User: The target is a glutaredoxin domain-containing protein from core chlorophytes.

Target sequence: MHSLAFALQPRLLATCARSSVSRPACAHSRPAPSVPRPTSRLSVRAMSASGSKGGGDYVSMVNEKNSVNAVTVYSKTYCPYCAEVKSLFKKIGVEAKVLELDNIADGSSVQEALAQITGQRTVPQVFVGGQHVGGCDDTVAAYQGGKLKTLLEQAGVTVNL

Starting minibinder: DEELIRLMKKNIRYMRKGGDPEEAEMYYRYYARKARKSGRRSRRFRRYFRKMRREYNKRYRRR

Folding the sequences together gives this model.
Amino acid sequence: MHSLAFALQPRLLATCARSSVSRPACAHSRPAPSVPRPTSRLSVRAMSASGSKGGGDYVSMVNEKNSVNAVTVYSKTYCPYCAEVKSLFKKIGVEAKVLELDNIADGSSVQEALAQITGQRTVPQVFVGGQHVGGCDDTVAAYQGGKLKTLLEQAGVTVNL
Amino acid sequence: DEELIRLMKKNIRYMRKGGDPEEAEMYYRYYARKARKSGRRSRRFRRYFRKMRREYNKRYRRR
């Protein structure tokens, strides 16, 4: 009686979203200049990384930074929401490891890796003790609800008042 | 206000370069909210906010 209605929806949801976002890189519409090889021509140059960049260089880097730092904030120097998050941590006396993605050469790659890990491309993205807290609103809500303090204490961070 | 002004200057540059429309809208909305709340925002803040609003409207707003 209760579960039958749910079976109808799942089949399209992820596919549609992907189609919208990735835009069917029907990059196949590009003229293959010579012999069309059914190969990696799609991503060969777009990223210059060709997707074969060791597959997890940036994902692995993000996971490592989140793991070795008690608080990691992925930020951009011009983002006012990121500034609020930084101000919050400063207010409570917590030193956060902040990566300013607009100041590093591979910042866009890091941001893409964050999207793979979190499902979100936006900054800020906050991790405490390796756990994803979210963006600005999520971090503020976690602070107000007491969850941020709990996560910080679990990560071994002393919190001011 | 100085930190906000500093950020607004960067965001104005971002908008002039034709930055991502969604990010530009997010940033504009942030400062618009701050401007409405503050009644007390400095004249410098309001000057830069107007500058940013002009850039945003010129670049991203369709009529």

Model: All structures and outcomes here are computed by a structural model, so they are plausible but unmeasured.

User: What happens if the binder takes L to T at position 7, Y to K at 31 and R to Y at 33?

Model: Predicted affinity is far lower. In the starting design, our reference, L7 on helix 1 rests against the target's Y78 and P80. On helix 2, Y31 covers P80 and R33 has no lasting contact. The variant has no reliable placement, perhaps because polar side chains cover those rings poorly.

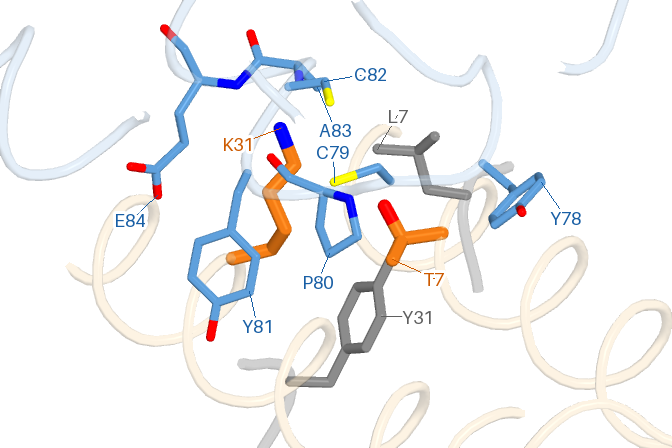
L to T at 7 and Y to K at 31, overlaid on the reference pose near Y78 and P80, with old side chains gray, new ones orange and target residues blue. Only one of the repeated predictions is pictured each time, with dashes for its possible hydrogen bonds; the text follows the consensus of the predictions, so the two can differ.

User: And E to D at position 3, M to A at 26 and Y to P at 31?

Model: The modelled interaction gets much weaker, and the pose is uncertain. The reference's E3 is outside the interface, but M26 lies against the target's Y81 and hydrogen-bonds to it through its backbone. Proline at 31 may also distort helix 2, though these effects cannot be separated.

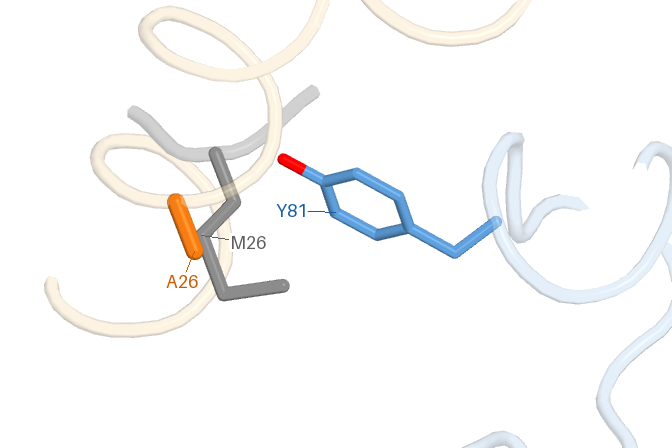
M to A at 26, with the target's Y81.

User: What about L to K at position 7, E to D at 23 and Y to R at 31?

Model: This variant has far lower predicted affinity and no dependable pose. Charges replace two side chains that covered the target's P80, while aspartate shortens E23, the helix 2 residue forming a salt bridge with the target's K76. Any of these could contribute.

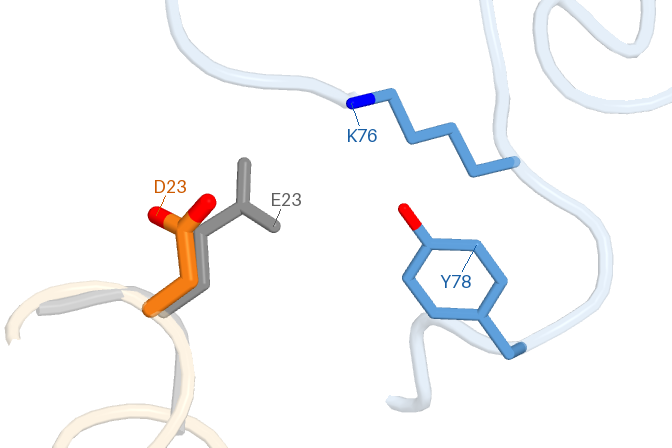
E to D at 23, overlaid on the reference pose beside K76 and Y78.

User: Suppose we make E to L at position 23 and Y to S at 31.

Model: Predicted affinity drops sharply, and the model cannot place the binder with confidence. Leucine has no charge to pair with the target's K76, and serine offers little surface to P80.

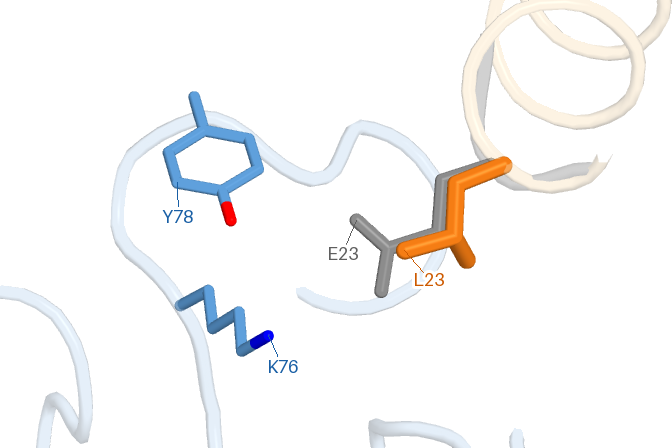
E to L at 23, overlaid on the reference pose near K76 and Y78.

User: What does Y to A at position 31 do alone?

Model: The modelled interaction gets weaker. Trimming this side chain to a methyl group is enough to leave the pose uncertain, which suggests that the ring against the target's P80 helps seat the binder.

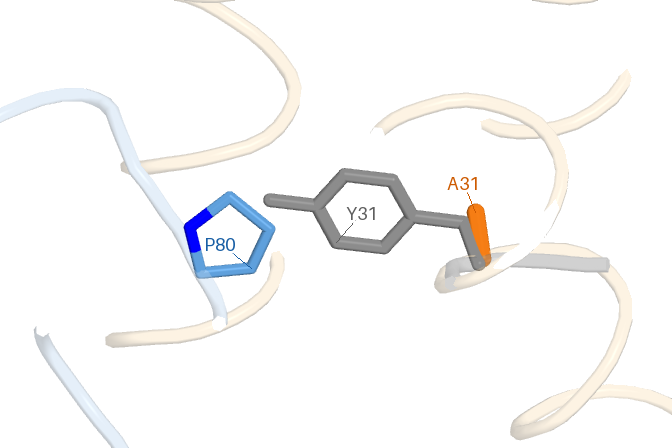
Y to A at 31, overlaid on the reference pose next to P80.

User: And Y to F at position 31?

Model: Predicted affinity is higher, and this variant becomes the reference. F31 still covers the target's P80, while the binder's E23 gains a hydrogen bond to Y78 and its Y27 now touches Y81. Aromatic rings stack well on proline, and removing the hydroxyl may let helix 2 settle more snugly.

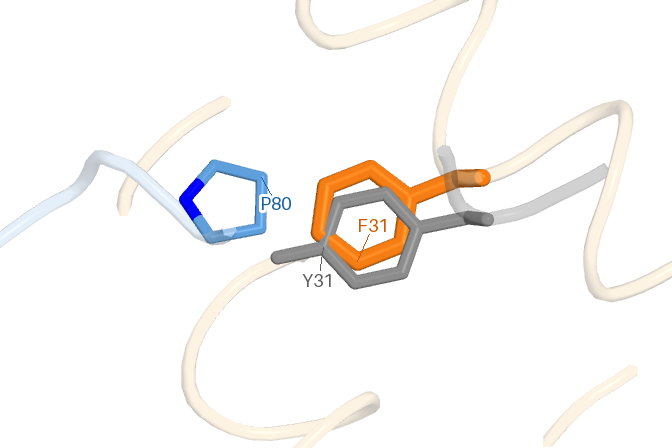
Y to F at 31, with the target's P80.

User: How about A to V at position 24 and M to S at 26?

Model: The modelled interaction gets stronger, so both mutations enter the reference. Position 24, on helix 2, has no lasting target contact either way, and S26 only grazes the target's Y81, where methionine lay against it. The contacts do not explain the gain, and neither mutation can be credited alone.

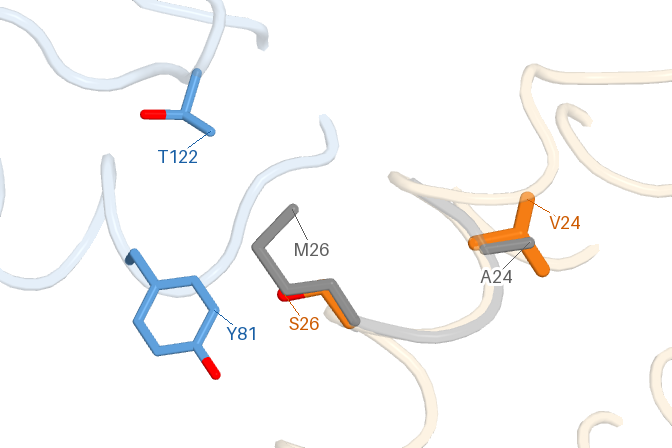
A to V at 24 and M to S at 26, with the target's Y81 and T122.

User: What follows from N to S at position 11?

Model: Predicted affinity is much lower. From helix 1, N11 hydrogen-bonds to the backbone of the target's Y78, a loop residue. The shorter serine hardly reaches it, and the bond from the binder's E23 to Y78 disappears too. Asparagine may help align both helices on this loop.

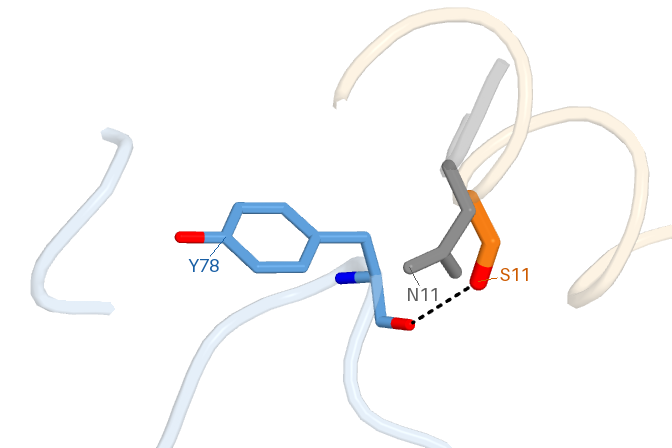
N to S at 11, with the target's Y78.

User: And K to R at position 37, S to L at 38 and R to Q at 63?

Model: Together they raise predicted affinity, and all three join the reference. Positions 37 and 38 lie on helix 2 and 63 ends the chain, with no persistent target contact before or after. Leucine favors helices more than serine does, so an effect on the fold is possible, but that is conjecture.

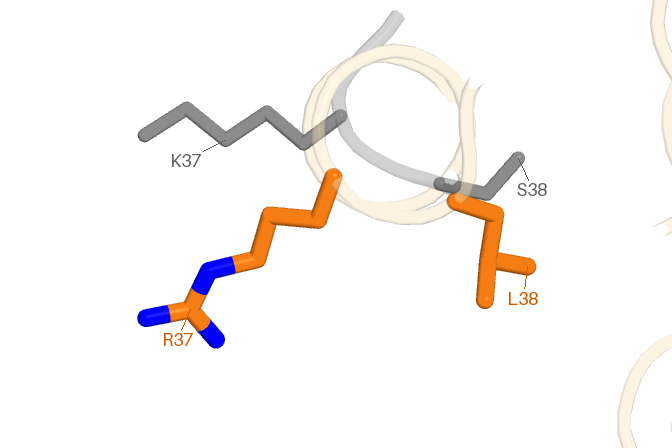
K to R at 37 and S to L at 38, with no target residue near enough to draw.

User: What about Y to F at position 14, E to D at 23 and R to N at 33?

Model: The modelled interaction becomes far weaker. On helix 1, F14 still rests on the target's Y78, and D23 keeps both the K76 salt bridge and the Y78 hydrogen bond. N33 loses only a glancing touch on Y81, so the contacts leave the drop largely unexplained.

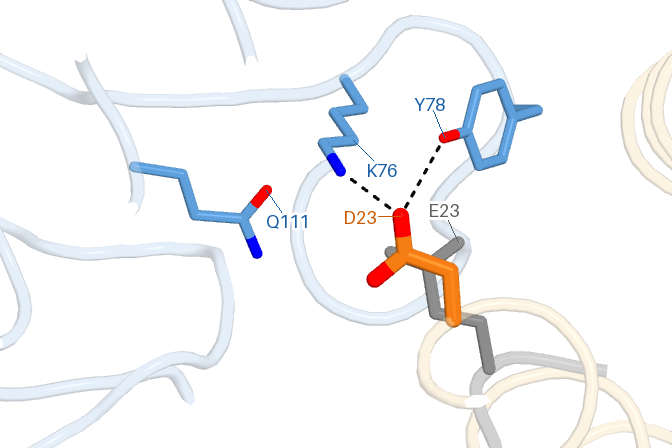
E to D at 23, with the target's K76, Y78 and Q111.

User: How does N to S at position 11 fare in the current reference?

Model: Again, predicted affinity falls steeply. S11 scarcely meets the target's Y78, and the binder's E23 loses its hydrogen bond there. The binder's L7 also leaves Y78 and gains contact with A83, suggesting that helix 1 shifts.

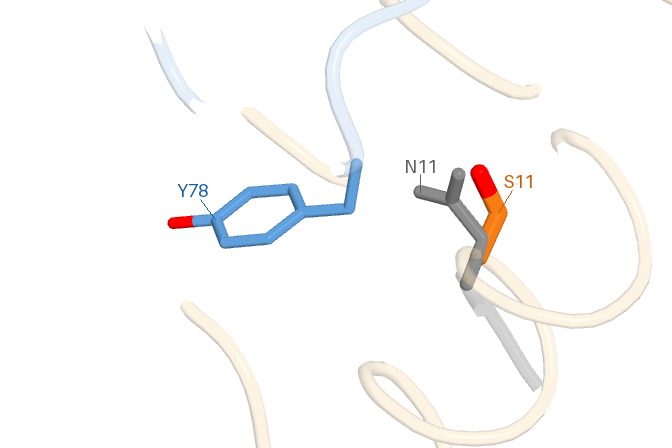
N to S at 11, beside the target's Y78.

User: And L to K at position 7 with Y to F at 30?

Model: The pair makes the modelled interaction much weaker. K7 trades leucine's contacts with the target's Y78 and P80 for contact with A83 and a hydrogen bond to the T77 backbone. On helix 2, F30 still meets P80, Y81 and E84, but lacks the hydroxyl that bonded to E84. Either loss could matter.

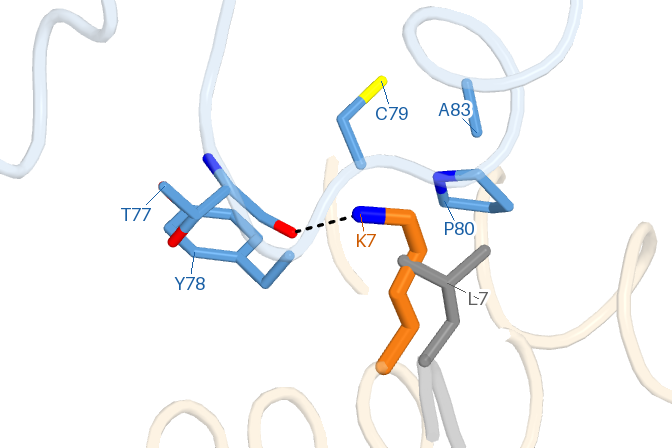
L to K at 7, with the target's T77, Y78, P80 and A83.

User: What of L to I at position 7 and E to S at 23?

Model: Predicted affinity ends up far lower. I7 keeps the contacts with the target's Y78 and P80, and the binder's K10 newly touches T77. S23, short and uncharged, loses both the K76 salt bridge and the Y78 hydrogen bond, making it the likelier cause.

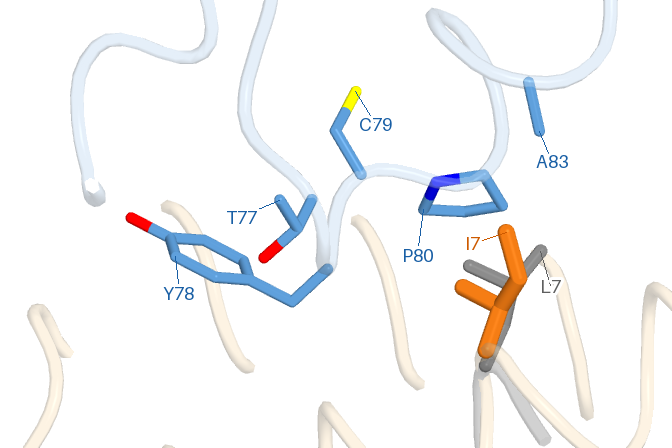
L to I at 7, with the target's T77, Y78, P80 and A83.

User: Suppose we make F to Y at position 31, E to D at 55 and R to N at 62.

Model: The modelled interaction weakens greatly. Y31 still covers the target's P80, while positions 55, on helix 3, and 62, in the tail, stay out of the interface. The result fits the earlier preference for phenylalanine, but the contacts show no cause.

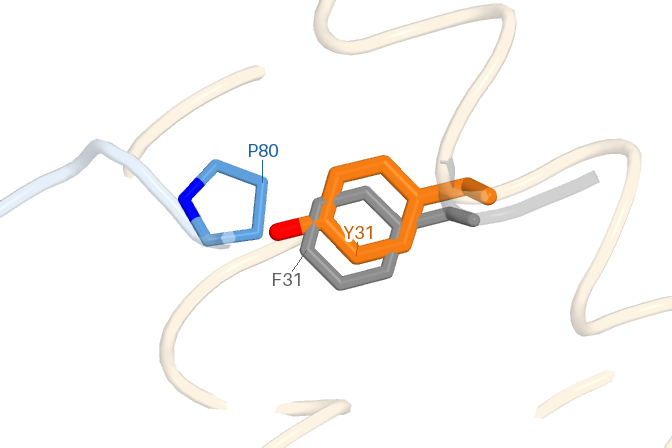
F to Y at 31, with the target's P80.

User: And L to H at position 7 alone?

Model: Predicted affinity is far lower. H7 touches the target's A83 instead of Y78 and P80. This single mutation suggests that those two rings need a nonpolar partner here, a role the more polar histidine fills poorly.

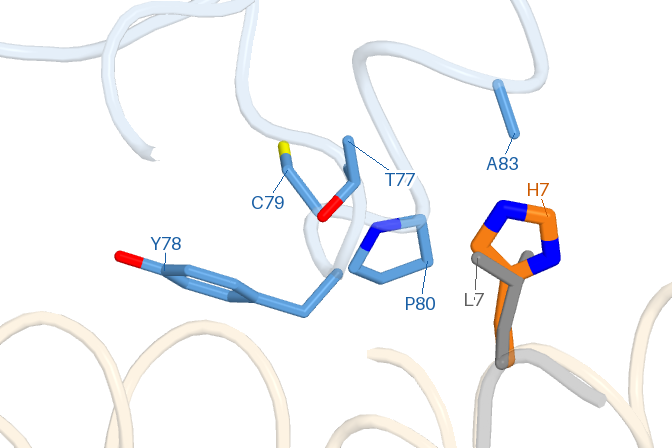
L to H at 7, with the target's Y78, P80 and A83.

User: What about E to Q at position 23, Y to H at 30 and K to V at 34?

Model: The modelled interaction gets far weaker, with no trustworthy pose. The mutations remove the charges behind the salt bridges from the binder's E23 to K76 and from its K34, on helix 2, to E84. They also replace the tyrosine bonded to E84, so their individual costs are unknown.

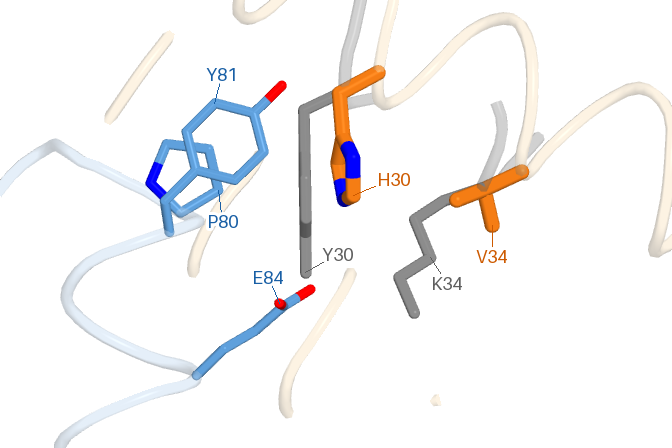
Y to H at 30 and K to V at 34, with the target's P80, Y81 and E84.

User: And R to Q at position 37 with K to L at 51?

Model: Predicted affinity is about the same, and the reference stays. Neither position 37 nor 51, on helix 3, engages the target with either side chain, which may explain the tolerance.

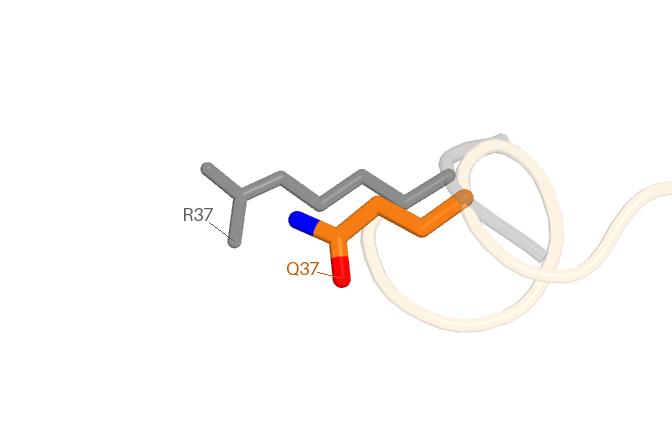
R to Q at 37, with no target residue near enough to draw.

User: What if N to S at position 11 is combined with F to Y at 31?

Model: A much weaker interaction is predicted. Y31 stays on the target's P80, and this time S11 does bond to the Y78 backbone. Yet the binder's E23 loses its bond to Y78, as in every variant with S11, so serine's cost may lie in the surrounding geometry. The tyrosine may contribute as well.

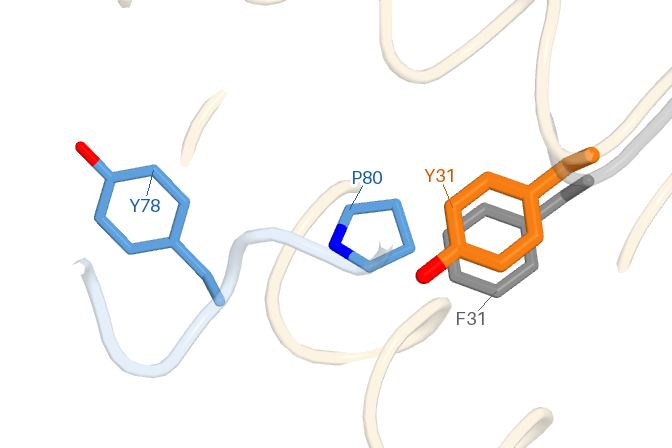
F to Y at 31, with the target's Y78 and P80.

User: And Y to F at position 14 with S to V at 26?

Model: Predicted affinity is lower. F14 remains against the target's Y78, while V26 rests on Y81 in place of the backbone hydrogen bond that S26 makes in the current reference. Losing that bond or the hydroxyl at 14 could be responsible.

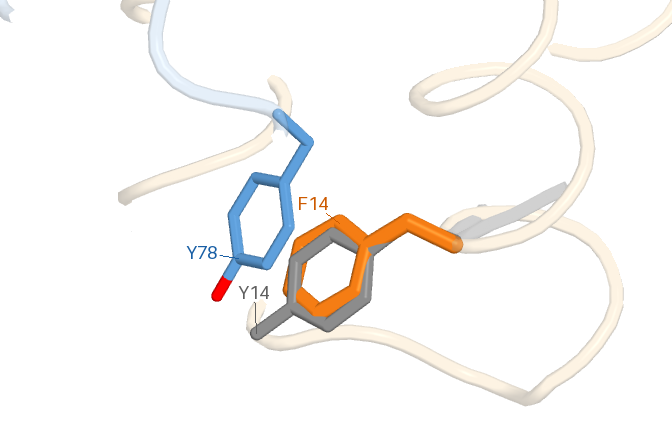
Y to F at 14, with the target's Y78.

User: Which design comes out best, and what does this target want?

Model: The best is the current reference, carrying V24, S26, F31, R37, L38 and Q63. Its modelled interface is confident, and its predicted affinity is far higher than the starting design's.

Final sequence: DEELIRLMKKNIRYMRKGGDPEEVESYYRYFARKARRLGRRSRRFRRYFRKMRREYNKRYRRQ

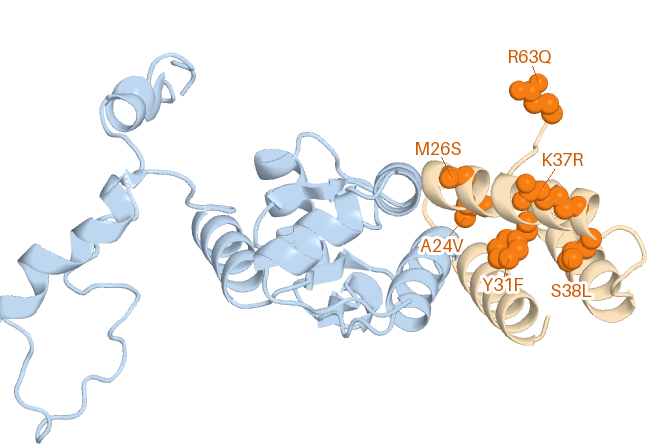
The final complex, with the target pale blue, the binder pale orange and side chains that differ from the start as orange spheres.

The predictions favor nonpolar and aromatic cover over the target's Y78, P80 and Y81. The binder supplies it with leucine at 7, tyrosines at 14, 27 and 30, and phenylalanine rather than tyrosine at 31, while K10 also leans on Y78. Y27 spans the target's Y78 through Y81, though no variant tests it.

Around this patch, they favor asparagine at 11 for the Y78 backbone, glutamate at 23 for K76 and Y78, and Y30's hydroxyl and K34's positive charge for E84. A small serine works at 26, beside Y81. The evidence for positions 14, 23, 26, 30 and 34 comes only from combined mutations.

The predictions argue against polar or charged side chains at 7, serine at 11, losing the ring at 31 and neutralizing either salt bridge.